# Designing a minibinder against a bacterial Dabb family protein

Target, a bacterial Dabb family protein: MIYHQVRLALRPDAPADQVQHVLGLMRELGDKLDVVEYHLVGRDLSDDFEYGAIYALKDVDAYRTYMYDPLHRQIDSLGLPLVANMTSHDLTDDPDPEIDAKIAQVHSDRFTDHPELLDLVGGLGSYEGSGVPDGDAPKSA

Starting minibinder: KKKKKDDDDDEEEKKEESKNKFKNTLKIAISMFKFQSKQFLKAVKKVKDDDDDDDEDKEEKLAELAKEFLTFLIKLIPILIRVVLKFIKDNQ

Co-folded model of the target and the binder:
Amino acid sequence: MIYHQVRLALRPDAPADQVQHVLGLMRELGDKLDVVEYHLVGRDLSDDFEYGAIYALKDVDAYRTYMYDPLHRQIDSLGLPLVANMTSHDLTDDPDPEIDAKIAQVHSDRFTDHPELLDLVGGLGSYEGSGVPDGDAPKSA
Amino acid sequence: KKKKKDDDDDEEEKKEESKNKFKNTLKIAISMFKFQSKQFLKAVKKVKDDDDDDDEDKEEKLAELAKEFLTFLIKLIPILIRVVLKFIKDNQ
């Protein structure tokens, strides 16, 4: 299983109706796709984020199907302009020692196939986690 | 938390956002290059270390890996050009 998680901090001027519409689309994505075995879209109870989501995916093929779905791209197009800061986190119990590279390949392919996504993600104040292939700042030990 | 203000503050914030967007977008593209380079070198090593393949089979596999990596580079170049041109346009 791969548990794909996002945490979202909104821009101060994000219209509330647009935010609720995008959260609704995120729930619809989880309902629509057979590859999504469980999903949760709700409030993040931290000081730093306001909303978040969890999508449970069987494997990397399911992860790719989820990432490439046209509704996911619509959510990115409508939603990312409303977001100030975002984290993306993948948690897995899959024993494959190459699963992180396979996930990174999905993201690299997605940016290559849809270069306009770079503009959307680049517009974030910060974007941290597994959504950037080997692109993190130097790690602390 | 500093709050946004009227016209002059909005102009300065748009310039700072444009610079940050360029830096972030370029960082992602560089990260894609670094990742694909690592995967290419790893795959080349795996082909060279395979004792079951003869030299002719290895040459064919290496040529395929080189083609795939060069195909990625050909796609990355226009992405980088797009990123640079958009930054120039946003700062005219």

All structures and binding effects described here are computed predictions, and none has been measured.

## K1L, S31L and I79A

How does the starting design respond to K1L, S31L and I79A? It ranks far worse, and the mutant cannot be placed reliably on the target. Originally, binder Lys1 makes no lasting contact, Ser31 grazes the target's Val132–Gly135 loop, and Ile79 rests on target Pro115. Leucine may crowd the loop, or alanine may leave Pro115 uncovered.

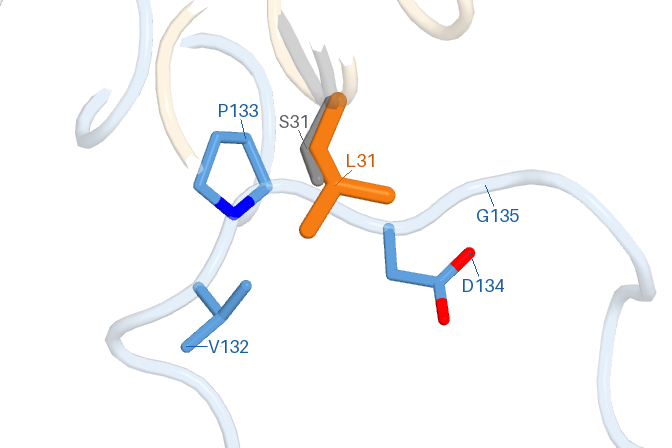
S31L beside target Val132–Gly135, with the old side chain gray, the new one orange and target residues blue, as in all close-ups. Only one of the repeated predictions is pictured each time, with dashes for its possible hydrogen bonds; the text follows the consensus of the predictions, so the two can differ.

## T25R, Q39W and K86R

What happens with T25R, Q39W and K86R? Predicted binding is reduced. Binder Arg25 keeps threonine's contact with target Leu118, reaches Gly122 and hydrogen-bonds to the Asp119 backbone. However, binder Trp39 and Arg86 engage the target less than their predecessors, and Met32, Lys42 and Ile79 each lose a contact. Those losses may outweigh the gain.

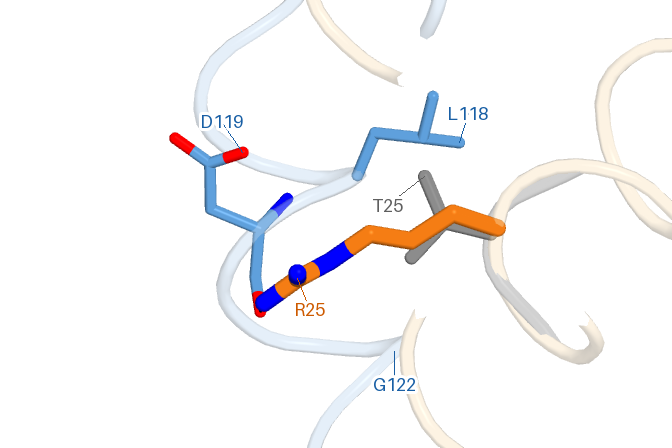
T25R with target Leu118, Asp119 and Gly122.

## R82S and K86R

Do R82S and K86R make a difference? The ranking is about the same, so the starting design remains the current lead. Binder Ser82 gives up arginine's salt bridge to target Asp119 and its hydrogen bond to the Pro115 backbone. Binder Arg86 forms its own bridge to Asp119, which may compensate.

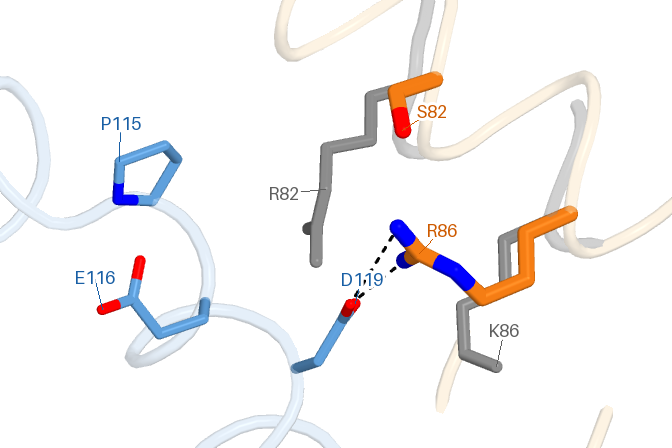
R82S and K86R with target Pro115, Glu116 and Asp119.

## I28W and M32V

What do I28W and M32V do in the binder's first helix? They are expected to reduce affinity. Binder Ile28 nestles among target Phe111, Leu118 and Val121, whereas tryptophan leaves Leu118 and extends toward Tyr127, Gly131 and Val132. Binder Val32 keeps target Phe111 but loses Thr112, which binder Phe72 picks up. The original shapes probably fit this hydrophobic patch better.

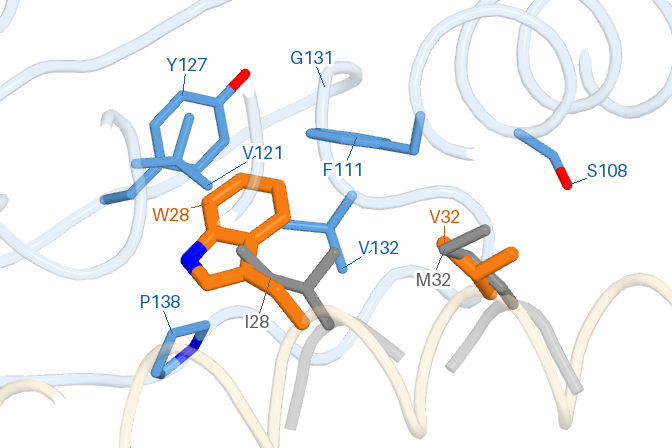
I28W and M32V near target Phe111, Val121, Tyr127 and Val132.

## K21Y and S31H

How does the mutant with K21Y and S31H compare? It ranks worse. Binder Tyr21 stays against target Gly122 and Gly123 but loses lysine's contact with the acidic Asp119. Binder His31 presses on target Val132, where serine only brushed the loop, and binder Phe35 loses target Pro133. The larger residue at 31 may displace that loop.

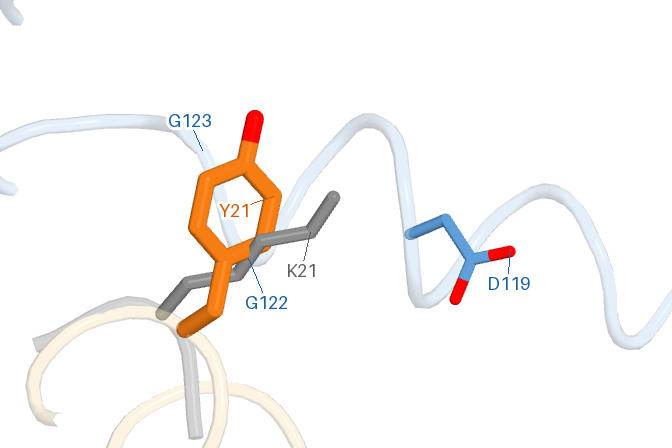
K21Y with target Asp119, Gly122 and Gly123.

## N20L and Q39E

Does the pair N20L and Q39E matter? Predicted binding is essentially unchanged. Binder Leu20 loses asparagine's faint contact with target Gly122. Binder Glu39 replaces a glutamine that skimmed target Ala101 and Gln105, and brings negative charge near Glu98. Any repulsion appears tolerable at this edge of the interface.

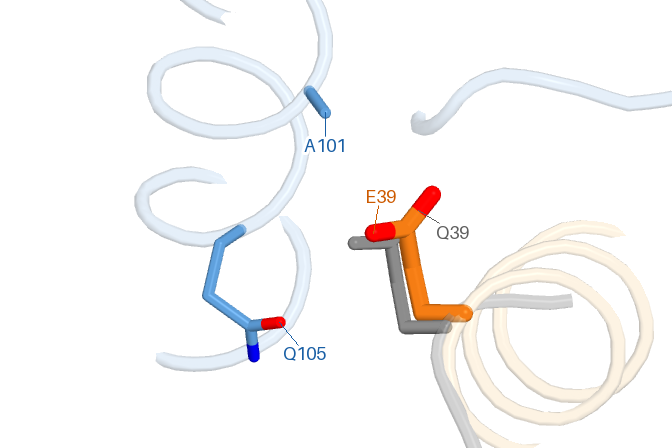
Q39E near target Ala101 and Gln105.

## T25Y, S31T and F35A

What follows from T25Y, S31T and F35A? The mutant ranks far worse, with no dependable bound structure. In the current lead, binder Phe35 lies between a target helix (Ala101, Ala104, Gln105, Ser108) and loop residues Pro133 and Asp134. Alanine could hardly fill that space, though crowding by binder Tyr25 or Thr31 could also contribute.

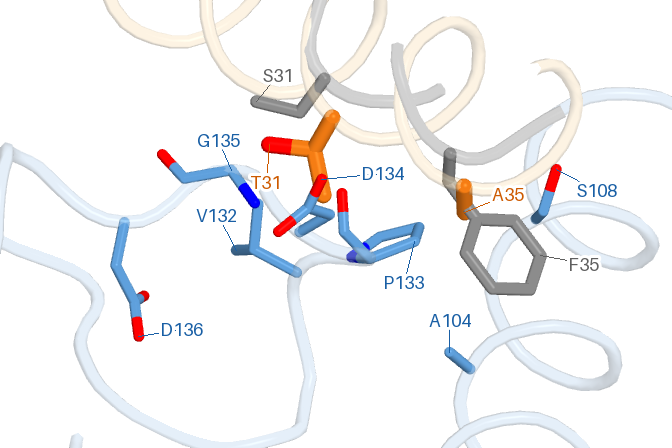
F35A and S31T, laid onto the earlier design's pose, near target Ala104, Ser108 and Val132–Asp136.

## M32E, F35I and K42R

Where do M32E, F35I and K42R leave the design? They are expected to reduce affinity greatly, and the binding mode becomes uncertain. Binder Glu32 puts a charge where methionine met target Phe111, and Ile35 replaces a flat ring with a branched chain. Both seem likelier causes than K42R, which keeps the positive charge that paired with target Glu98.

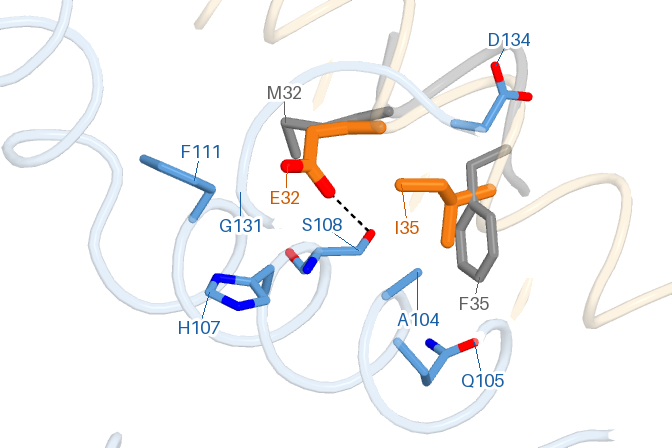
F35I and M32E near target Ala104, Gln105, Ser108 and Phe111.

## N20Q, T25Y and I79W

What comes of N20Q, T25Y and I79W? The mutant ranks far worse, and no trustworthy complex emerges. Binder position 20 was peripheral, but Thr25 and Ile79 sat directly against target Leu118 and Pro115. Large aromatic rings there may hold the binder's helices away from the target.

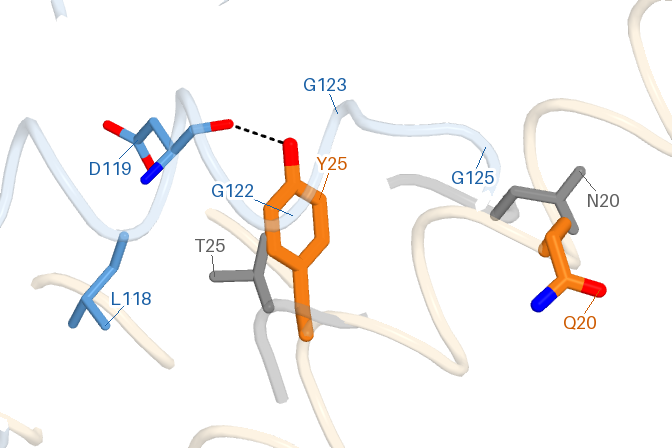
T25Y and N20Q near target Leu118, Asp119, Gly122 and Gly123.

## D7K and K86Q

Do D7K and K86Q shift the ranking? It stays about level. Binder position 7 is clear of the target with either charge. Binder Gln86 drops lysine's contact with target Asp119, which seems dispensable, perhaps because binder Arg82 already pairs with that aspartate.

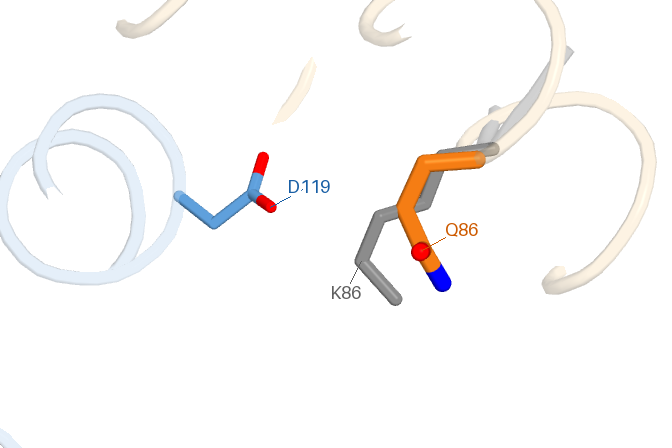
K86Q with target Asp119.

## T25I and F35H

What is the effect of T25I and F35H? Predicted binding is improved, and this mutant becomes the current lead. Binder Ile25 meets target Leu118 as threonine did, with a similarly branched but wholly nonpolar side chain. Binder His35 keeps a ring against target Ala101, Ala104 and Pro133, gives up Ser108 and Asp134, and hydrogen-bonds to Gln105, as binder Gln36 now does too. Either substitution could account for the gain, which comes despite binder Arg82 losing its salt bridge.

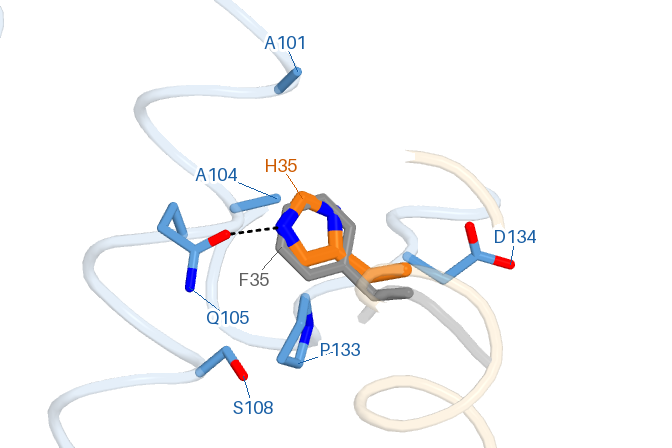
F35H with target Ala101, Ala104, Gln105, Ser108, Pro133 and Asp134.

## K21H and N24Y

How do K21H and N24Y fare on this background? The mutant ranks far worse. In the current lead, binder Lys21 forms a salt bridge with target Asp119, and Asn24 hydrogen-bonds to the backbone of target Gly122 and Leu124. In the mutant, His21 bonds to the target backbone at Val121 and Leu124, while Tyr24 reaches Tyr127, Val132 and Pro138. The binder shifts, and its Ile28, Met32 and His35 each lose a contact, suggesting that Asn24 helps hold the helix in register.

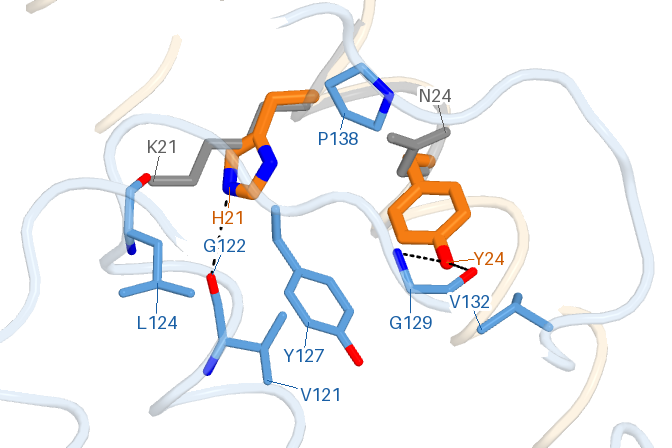
K21H and N24Y near target Val121, Gly122, Leu124 and Tyr127, with the old binder laid onto the new pose.

## I30T and Q36N

What changes with I30T and Q36N? The mutant ranks better and takes over as the current lead. Binder position 30 stays off the target, and Asn36 hydrogen-bonds to target Gln105 and Ser108 just as glutamine did. The contacts do not explain the improvement, although a shorter amide may lose less freedom on binding.

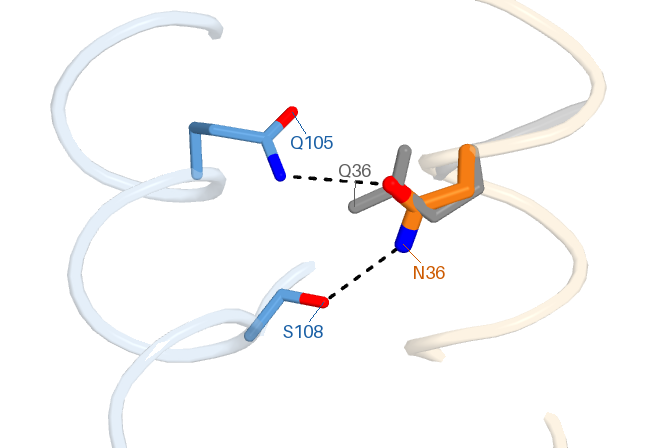
Q36N with target Gln105 and Ser108.

## S31V and M32Q

How does the design take S31V and M32Q? Predicted binding is sharply reduced. Binder Val31 bears on target Pro133, which serine only grazed. Binder Gln32 keeps methionine's contacts with target Ser108 and Phe111 but loses Pro133. A polar amide beside Phe111 may be costly, as may extra bulk against the loop.

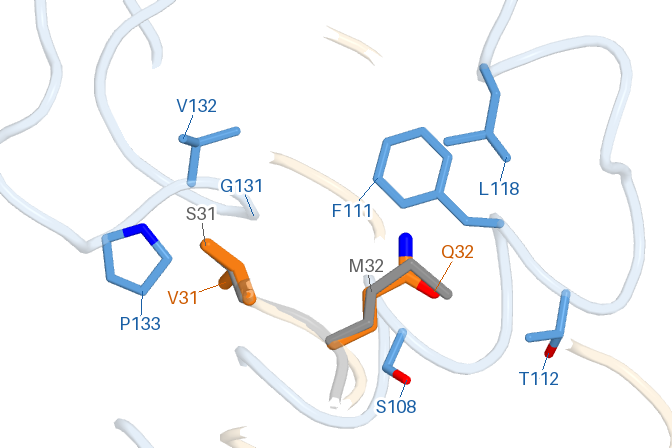
M32Q and S31V near target Ser108, Phe111, Val132 and Pro133.

## I25W, I28M and K38H

What about I25W, I28M and K38H? Together they are expected to reduce affinity substantially. Binder Trp25 adds bulk but still meets only target Leu118. Binder Met28 trades target Val121 for Tyr127 and Val132, much as tryptophan strayed toward those residues, and His38 loses lysine's faint contact with target Asp134. The hydrophobic patch may prefer compact, branched side chains.

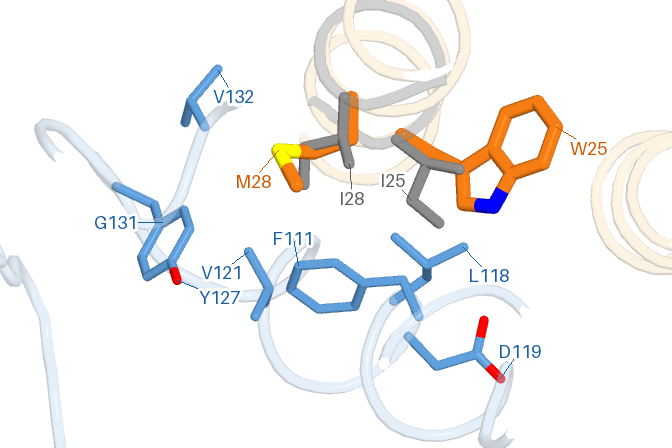
I28M and I25W near target Phe111, Leu118, Val121 and Tyr127.

## N20H, K21Q and A29L

Where does the mutant with N20H, K21Q and A29L stand? It ranks better and becomes the current lead. Binder His20 hydrogen-bonds to the backbone of target Leu124 and Gly125, where asparagine had only a passing contact with Gly122. Binder Gln21 exchanges the salt bridge to target Asp119 for a bond to its backbone, and Leu29 reaches target Leu118, which alanine did not. Both the backbone bonds and the added hydrophobic cover could help, but their shares cannot be separated.

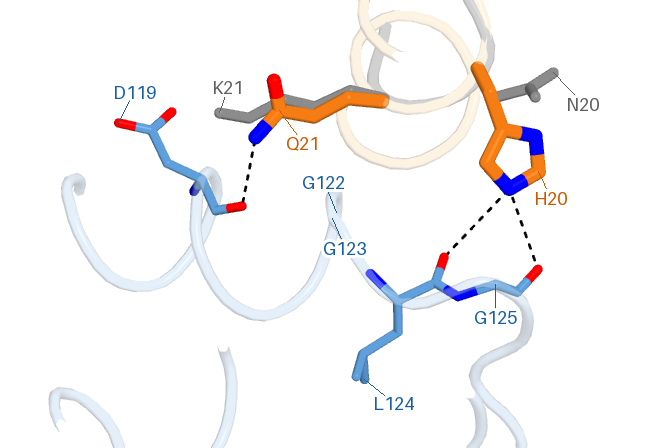
K21Q and N20H with target Asp119 and Gly122–Gly125.

## S31F, N36L and R82N

What results from S31F, N36L and R82N? The mutant ranks far worse and is set aside. Binder Phe31 lies against target Ala104, His107 and Ser108, whereas serine skimmed the loop. Binder Leu36 cannot make asparagine's hydrogen bonds to target Gln105 and Ser108, and Asn82 loses target Pro115 and Asp119. The lost polar pairings probably outweigh the new ring contacts.

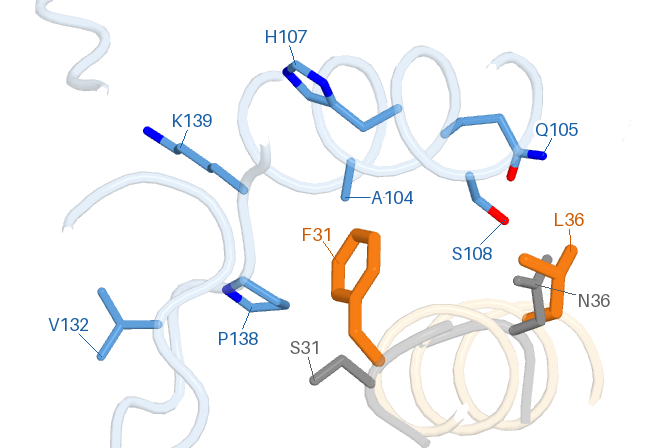
S31F and N36L near target Ala104, Gln105, His107 and Ser108.

## The final design

The best design carries N20H, K21Q, T25I, A29L, I30T, F35H and Q36N. It ranks far better than the start, and its interface is predicted with confidence.

Final sequence: KKKKKDDDDDEEEKKEESKHQFKNILKILTSMFKHNSKQFLKAVKKVKDDDDDDDEDKEEKLAELAKEFLTFLIKLIPILIRVVLKFIKDNQ

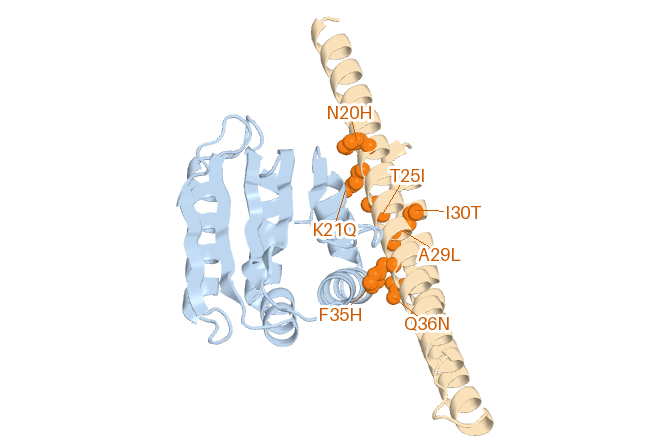
The final complex, with the target pale blue, the binder pale orange and side chains that differ from the start as orange spheres.

## What this target wants from a binder

The predictions favor medium-sized hydrophobic side chains at the center, with binder Ile25, Ile28, Leu29 and Met32 covering target Phe111, Leu118 and Val121. On one side, they favor hydrogen bonds from binder His20, Gln21 and Asn24 to the target backbone between Asp119 and Gly125. On the other, they favor a polar ring at binder position 35 and a short amide at 36, facing target Gln105 and Ser108.

Support comes from binder Phe72 and Ile79 around target Thr112 and Pro115, and from salt bridges joining binder Lys42 to target Glu98 and binder Arg82 to target Asp119. Binder positions 7, 20, 39 and 86 appear more tolerant of change.

The predictions argue against enlarging binder Ser31, placing bulky aromatics at 24, 25, 28 or 79, making 32 polar, removing the ring at 35 or losing the amide at 36. Every mutant changes several positions at once, so each of these preferences is an inference from combined substitutions.